The binder covered a helical surface of protein GrpE from Chloroflexota, where aliphatic and aromatic side chains lay among scattered charges. The starting design was a 74-residue minibinder with two helices joined by a loop. All structures and binding effects described here were computed, and none was measured.

Target sequence: MNRWIKQNKPGLTRNLGRIMSKEKQSKKDESREQEIVEETPVEAPAAEMEAVEDSAALDELRQLLTDAQEESSKNLDGWQRAQAEFMNYRKRMERDQARIYEDAAARVIKSFLPLMDDLNRALQNAPAAGEAGEWATGIELVYRKMQFILENEGVTLIESEGQMFDPNLHEAISQSESPDHESGQIIEVIQQGYMIGDRVLRAALVRVAS

Starting binder sequence: SSERMYELFIRILRLGLEYLERVLRNPEPDPEEFREIKELLEEAAEVMAGGIDEENERRLEEIERKIRELLRRS

In silico complex, binder last:
Amino acid sequence: MNRWIKQNKPGLTRNLGRIMSKEKQSKKDESREQEIVEETPVEAPAAEMEAVEDSAALDELRQLLTDAQEESSKNLDGWQRAQAEFMNYRKRMERDQARIYEDAAARVIKSFLPLMDDLNRALQNAPAAGEAGEWATGIELVYRKMQFILENEGVTLIESEGQMFDPNLHEAISQSESPDHESGQIIEVIQQGYMIGDRVLRAALVRVAS
Amino acid sequence: SSERMYELFIRILRLGLEYLERVLRNPEPDPEEFREIKELLEEAAEVMAGGIDEENERRLEEIERKIRELLRRS
């Protein structure tokens, strides 16, 4: 009893402490009014008067319960909406963080691609024998480790040799006649191109058949 | 000697990879530090292209020292 009153009541307590007066729009002033009607039952047993008052009190308590249940339902709906909004915000934040990381990683990796080009050139020109052959092996190990790091970040080579030129993937540095190639076919890859995921990190530099 | 210079150059490249791996874990590097390490790696490549001699060997030693210091500070 007291707990729900305390929880709902100040304006409602007006209703609780309350018991006193209600609708009767009432008729109160009509006390003289209706009055009439009821007071003679004064002789009526207290039990009957109590029954009437008890019935009105029960109806009031039922209405208070209904109002409290409606308010609780509204608060639950509000909480559920707030929780859904928070979960959507979290999903967006996580997606945005992943994109920020990917963009930052792409910038870092793109800055290191000239080093990849230099290592690749050194390995292509490495002498086959002697002391120089031993250090070429050491450079190759570094090159392979760098390839592994890039692959872990989603970086892949752009397929170029023998392919048809695609301005979205390739940049033509020169054109030349080639009897072994179709017009627009890539003859030679001058500088490797790279993708990160599904976007171009750096276009391949190629020679194209005219 | 030529062996010494190749060994230094390979060590410098490995430090560069260590830096790359570190930055990729949190790819918001200090812009000045990032620029300095890139420039030192590029300088090491230029020194190797300039041939084998004692002066270039000392330049590679200094480059390695600078990169190690930068890696310790971060």

The covered surface comprised two stretches, Ile100 to Leu119 and Glu131 to Glu153. Throughout, residues numbered 100 or above belong to the target, and lower numbers to the binder. Each mutant was compared with the baseline, the best design up to that point, and its substitutions were discarded unless it became the new baseline.

## Mutant 1

Isoleucine 10, which lay against the target's Gly138, was changed to phenylalanine, and phenylalanine 34, which covered Val108, Ser111 and Phe112, to alanine. The predicted outcome was a decline in binding. No reliable bound arrangement emerged. Removing the ring at 34 may have uncovered a hydrophobic patch, although either substitution could have been responsible.

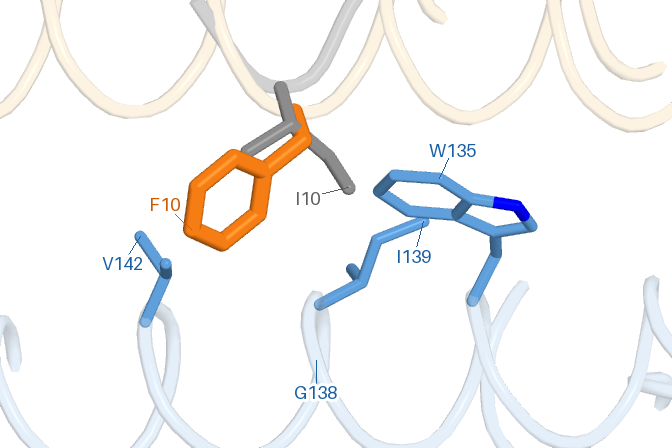
Isoleucine 10 to phenylalanine near Trp135, Gly138, Ile139 and Val142, with the old side chain gray, the new orange and target residues blue. These views use one predicted model apiece and draw its polar contacts as dashes; a bond that most other predictions lack is treated as absent in the text.

## Mutant 2

Tyrosine 6 to arginine replaced a ring resting on Trp135, while alanine 45 to leucine enlarged a residue without lasting target contact. The outcome for predicted engagement was an improvement, and this mutant became the baseline. Arg6 kept the Trp135 contact and formed a salt bridge with Glu131, Leu45 reached Asp118, and Phe9 and Met48 also settled against Trp135. Charge pairing and fuller burial of the tryptophan may both have helped.

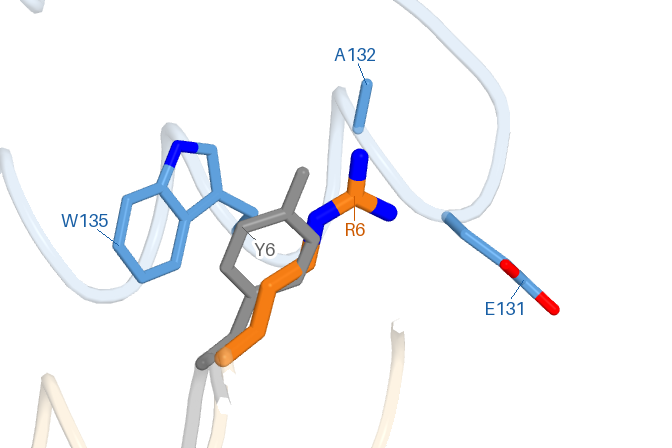
Tyrosine 6 to arginine beside Glu131, Ala132 and Trp135.

## Mutant 3

Arginine 6, the partner of Glu131 and Trp135, was changed to phenylalanine, and leucine 45, touching Asp118, back to alanine. In the model, this left the binder far worse at binding. Its position on the target became uncertain. Phenylalanine could form no salt bridge and alanine had little reach, so both recent gains were presumably forfeited.

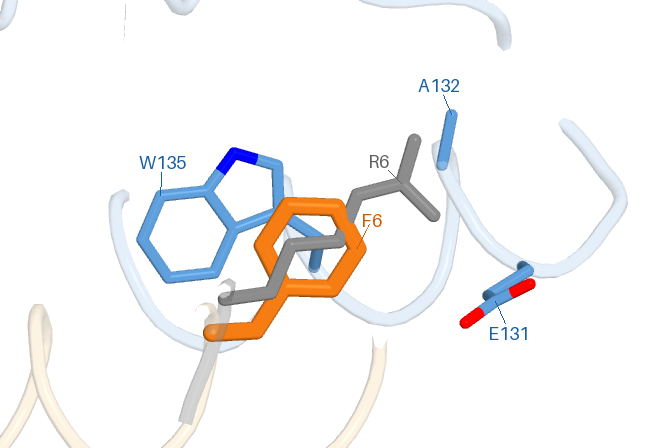
Arginine 6 to phenylalanine beside Glu131, Ala132 and Trp135.

## Mutant 4

Glycine 16 to serine and valine 23 to isoleucine altered residues that grazed Phe112 and rested on Val108, respectively. Incorporating them was predicted to reduce affinity sharply. No dependable complex was obtained. Both added bulk, perhaps where the helix lay too close to the target to accept it.

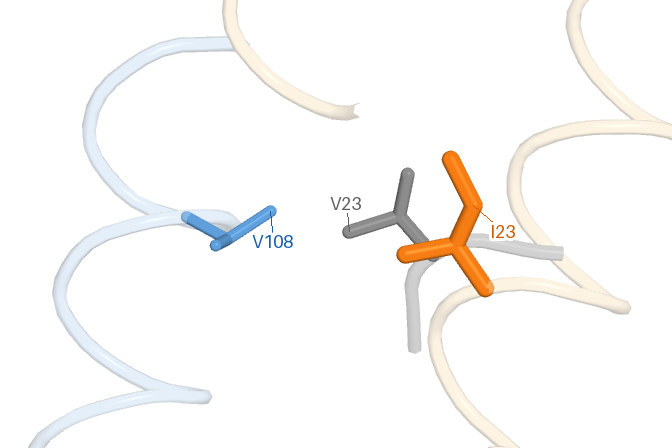
Valine 23 to isoleucine next to Val108.

## Mutant 5

Leucine 24 to glutamate was combined with lysine 38 to asparagine. The leucine had nestled among Ala105, Val108, Ile109 and Glu153, its backbone hydrogen-bonded to Tyr101, and the lysine had touched Ser111. Carrying both, the binder was expected to attach much less firmly. It could not be placed with confidence. A carboxylate would plausibly suit neither that largely nonpolar pocket nor the neighbouring Glu153.

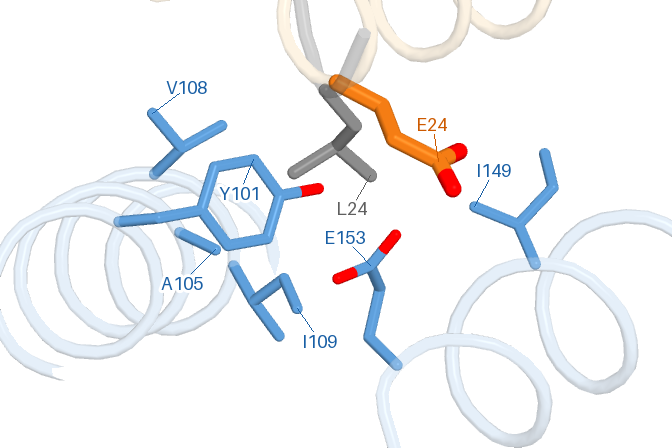
Leucine 24 to glutamate, laid onto the earlier design's pose, among Tyr101, Ala105, Val108, Ile109 and Glu153.

## Mutant 6

Arginine 35 to glutamate and isoleucine 37 to methionine affected second-helix residues that lacked persistent target contacts. According to the model, the pair likely enhanced binding greatly, and it entered the baseline. Neither new residue engaged the target steadily, though Leu41 gained contact with Phe112 and Pro29 left Val108. These shifts did not explain so large a gain.

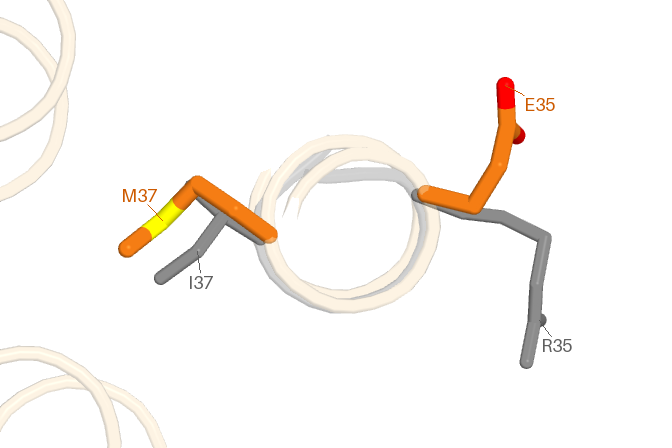
Arginine 35 to glutamate and isoleucine 37 to methionine, with no target residue close enough to draw.

## Mutant 7

Glutamate 21, lying against Ile149, was changed to alanine, and proline 27, a loop residue touching Tyr101, Ala104 and Ala105, to serine. The predicted outcome was a steep decline in binding. The complex was poorly defined. Serine may have loosened a loop that proline held rigid, while alanine offered less surface to Ile149.

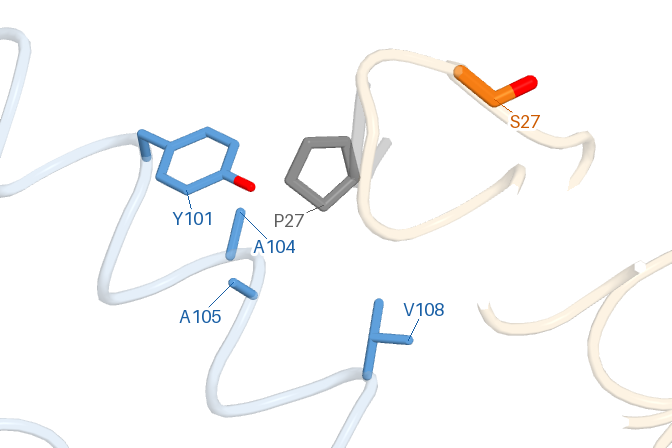
Proline 27 to serine, laid onto the earlier design's pose, near Tyr101, Ala104, Ala105 and Val108.

## Mutant 8

Leucine 13 to valine accompanied leucine 17 to methionine. Both leucines had touched Val142, and Leu17 also Lys145, Met146 and Ile149. The outcome for modelled engagement was a large loss. The new residues kept the same partners, but Ile10 lost Trp135 and Ile139, while Ser2 gained a hydrogen bond to Glu131 and Leu45 reached Leu115. Valine, shorter and less suited to helices, may have disturbed the first helix's seating.

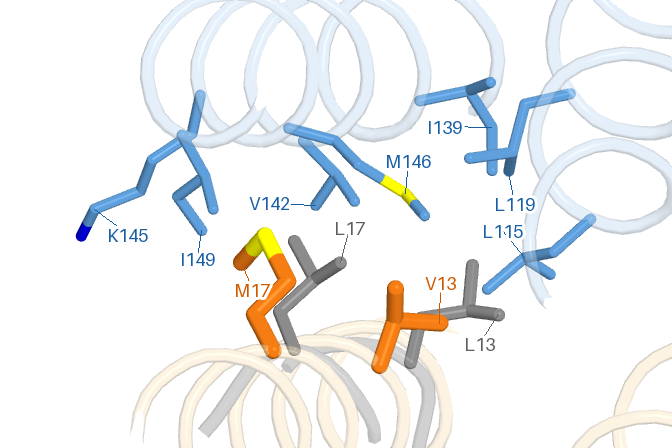
Leucine 13 to valine and leucine 17 to methionine near Val142, Lys145, Met146 and Ile149.

## Mutant 9

Glutamate 21 to proline and proline 27 to asparagine revisited the contacts with Ile149 and with Tyr101, Ala104 and Ala105. In the model, the binder appeared far worse at binding. No trustworthy placement was found. Proline lacks the amide hydrogen needed within a helix and probably distorted this one, while the loop again lost its constraint.

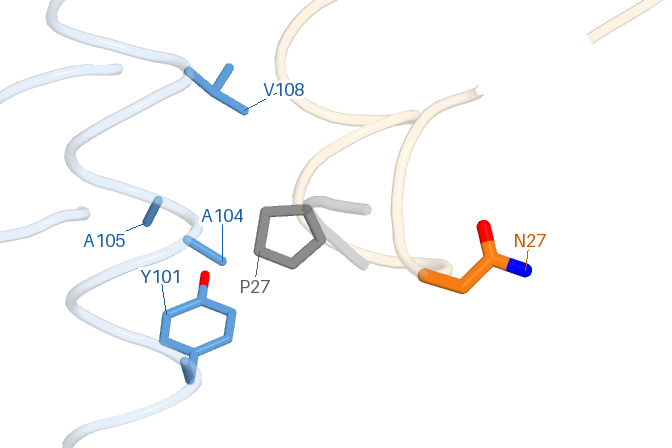
Proline 27 to asparagine, laid onto the earlier design's pose, near Tyr101, Ala104, Ala105 and Val108.

## Mutant 10

Arginine 14, which only brushed Val142, was changed to tyrosine, as was valine 23, on Val108. Incorporating both was predicted to lower affinity greatly. Tyr14 lay against Val142 and Lys145, Tyr23 kept Val108, and the second helix gained contacts with Phe112 and Leu115. However, Leu20 lost Ile149, and both Leu24 and Pro27 parted from Tyr101. Bulk at 23 may have prised this end away, consistent with mutant 4.

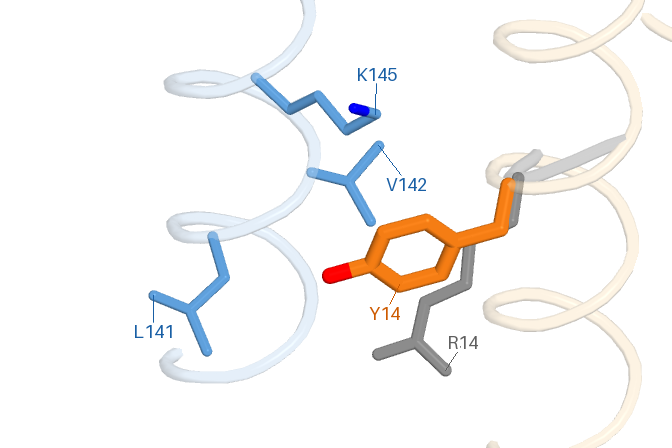
Arginine 14 to tyrosine beside Leu141, Val142 and Lys145.

## Mutant 11

Isoleucine 10 to phenylalanine was paired with lysine 38 to alanine. The isoleucine had touched Trp135, Gly138 and Ile139, and the lysine Ser111. Carrying these, the binder was expected to attach more firmly, and it became the baseline. Phe10 kept the same partners, while Ala38 and Tyr19 met Phe112, which Phe34 left. Leu20 gained Met146, and Pro29 replaced Pro27 against Ala104.

Glycine's lack of a side chain plausibly left room for a ring. This also cast suspicion on the alanine at 34 in mutant 1, although the backgrounds differed.

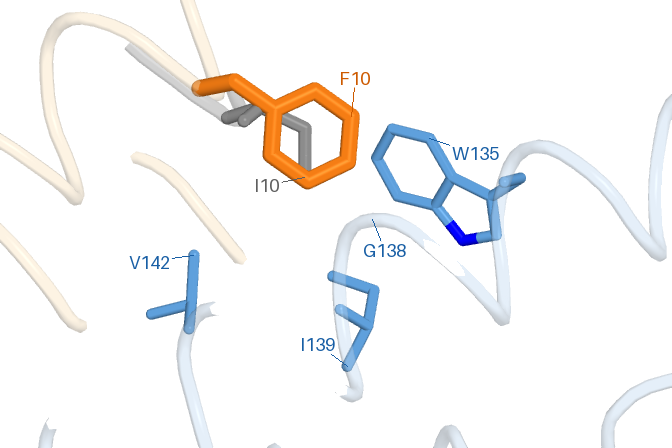
Isoleucine 10 to phenylalanine against Trp135, Gly138, Ile139 and Val142.

## Mutant 12

Glutamate 21 to aspartate shortened the residue on Ile149, and leucine 24 to isoleucine reshaped the one among Ala105, Val108, Ile109 and Glu153. From the model, the pair likely diminished binding severely. Asp21 retained Ile149, but Ile24 lost Ala105 and Val108, and Leu20 lost Met146. The pocket seemed to need leucine's shape as well as its hydrophobicity, though aspartate may also have weakened the helix.

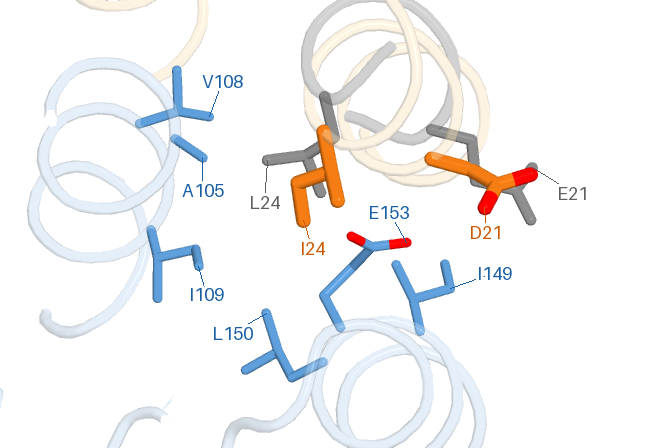
Leucine 24 to isoleucine and glutamate 21 to aspartate near Ala105, Val108, Ile109, Ile149 and Glu153.

## Mutant 13

Leucine 13, on Val142, was changed to methionine, and glutamate 42 to arginine. The glutamate had touched Pro114 and Leu115, hydrogen-bonding to the latter's backbone, but lay near the like-charged Asp118. The predicted outcome was an improvement, and both substitutions were carried forward. Met13 kept Val142, while Arg42 stayed on Pro114 and Leu115 and formed a salt bridge with Asp118. Leu45 exchanged Leu115 for Trp135, and Leu17 lost Val142 and Ile149. Turning repulsion into attraction was the likeliest explanation, though it was not tested alone.

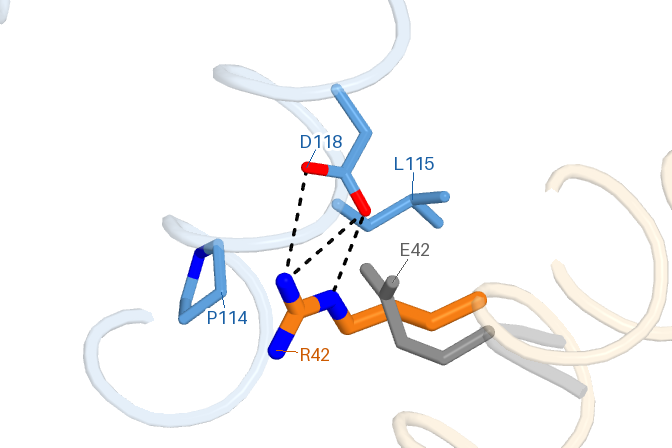
Glutamate 42 to arginine beside Pro114, Leu115 and Asp118.

## Mutant 14

Proline 27 to isoleucine and phenylalanine 34 to methionine replaced residues touching, respectively, Tyr101 and the patch of Arg107, Val108 and Ser111. The outcome for predicted engagement was a heavy loss. Ile27 added Ala104 and Ala105, and Leu17 regained Ile149, but Met34 kept only Val108, Pro29 lost Ala104 and Leu45 lost Trp135. The added contacts apparently could not replace proline's rigidity or phenylalanine's broad face.

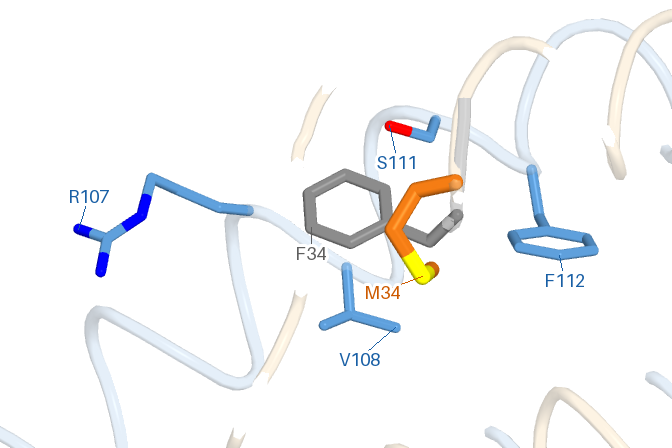
Phenylalanine 34 to methionine near Arg107, Val108, Ser111 and Phe112.

## Mutant 15

Leucine 24, in its pocket by Val108 and Ile109, and leucine 45, against Asp118, Leu119 and Trp135, were each changed to tyrosine. In the model, this left the binder much worse at binding. No convincing complex formed. The rings were probably too large for one or both sites.

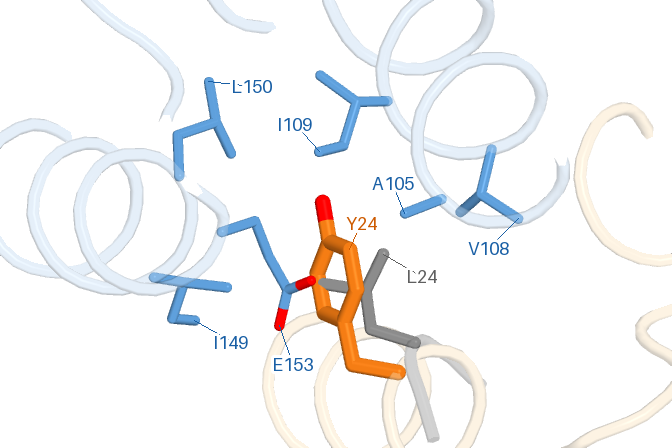
Leucine 24 to tyrosine, laid onto the earlier design's pose, among Ala105, Val108, Ile109, Ile149 and Glu153.

## Mutant 16

Arginine 6 to glutamine and arginine 42 to lysine replaced the salt-bridge partners of Glu131 and Asp118. Incorporating them was predicted to leave affinity about the same, so the baseline stood. Gln6 kept Trp135 without the bridge, whereas Lys42 preserved the bridge to Asp118. Leu45 lost Trp135, and Glu46 approached the like-charged Asp118. The Glu131 bridge therefore seemed dispensable, and lysine an adequate cation at 42.

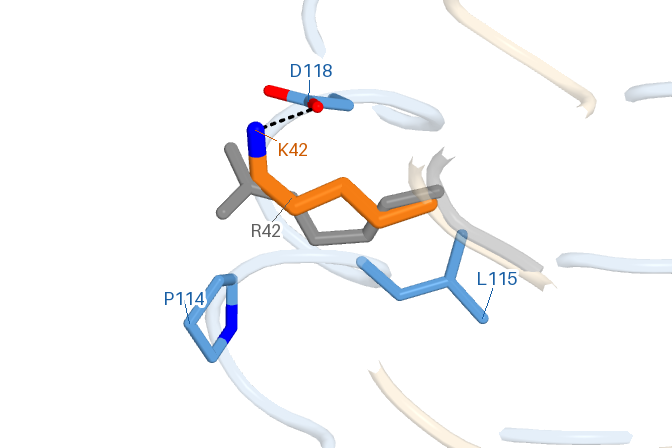
Arginine 42 to lysine beside Pro114, Leu115 and Asp118.

## Mutant 17

Leucine 20, spanning Phe112 and Ile149, was changed to isoleucine, and arginine 42, which touched Pro114 and Leu115 and paired with Asp118, to tyrosine. Carrying both, the binder was expected to attach far less firmly. Ile20 kept only Phe112, Tyr42 touched Asp118 without a salt bridge, and Leu45 shifted from Asp118 and Trp135 to Leu115. Leu17 gained Ile149 and Ala38 gained Ser111, which presumably could not offset the lost charge and reach.

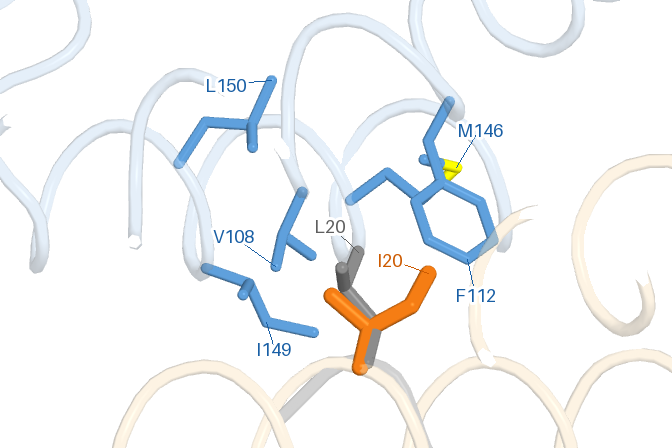
Leucine 20 to isoleucine among Val108, Phe112, Met146, Ile149 and Leu150.

## Mutant 18

Alanine 38 to proline and leucine 41 to tryptophan altered residues resting on Phe112 and Leu115, respectively. According to the model, they likely diminished binding. Both kept their partners, with Pro38 adding Ser111 and Trp41 adding Met146, but Pro29 lost Ala104 and Val108, and Leu45 lost Asp118. A kink or the larger ring may have displaced the second helix.

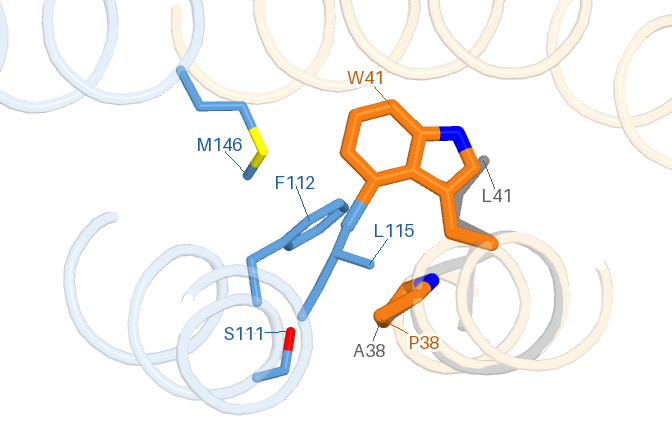
Leucine 41 to tryptophan and alanine 38 to proline near Ser111, Phe112, Leu115 and Met146.

## The final design and the target's preferences

Mutant 13 was the best design overall, with a confidently modelled interface and far better predicted binding than the start. It carried Arg6, Phe10, Met13, Glu35, Met37, Ala38, Arg42 and Leu45, with Met37 now resting on Phe112.

Final binder sequence: SSERMRELFFRIMRLGLEYLERVLRNPEPDPEEFEEMAELLREALEVMAGGIDEENERRLEEIERKIRELLRRS

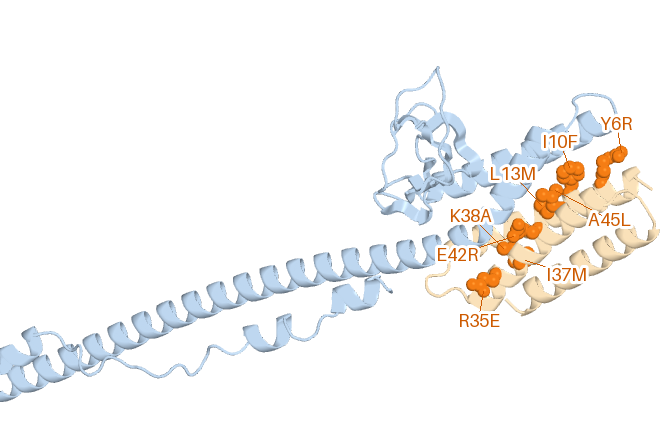
The whole final complex, with the target pale blue, the binder pale orange and side chains differing from the start as orange spheres.

Because substitutions came in pairs, preferences at single positions remained inferences. The predictions favored a closely fitted hydrophobic first helix: an aromatic ring at 10 over the target's Gly138, a long nonpolar side chain at 13 on Val142, leucines at 17 and 20 against Met146, Phe112 and Ile149, a compact valine at 23, and leucine at 24 in the pocket by Ile109. They also favored keeping Glu21, Pro27 against Tyr101, and Phe34 across Val108 and Ser111.

On the second helix, they favored alanine at 38, a positive charge at 42 facing Asp118, and leucines at 41 and 45, the latter helping Phe9, Phe10 and Met48 to cover Trp135. Glu35 and Met37 were favored together, for unclear reasons, and position 6 accepted arginine or glutamine. The predictions argued against prolines within the helices, β-branched replacements for interface leucines, extra bulk at 16, 23 or 41, tyrosine at 24 or 45, and acidic side chains facing Asp118 or Glu153.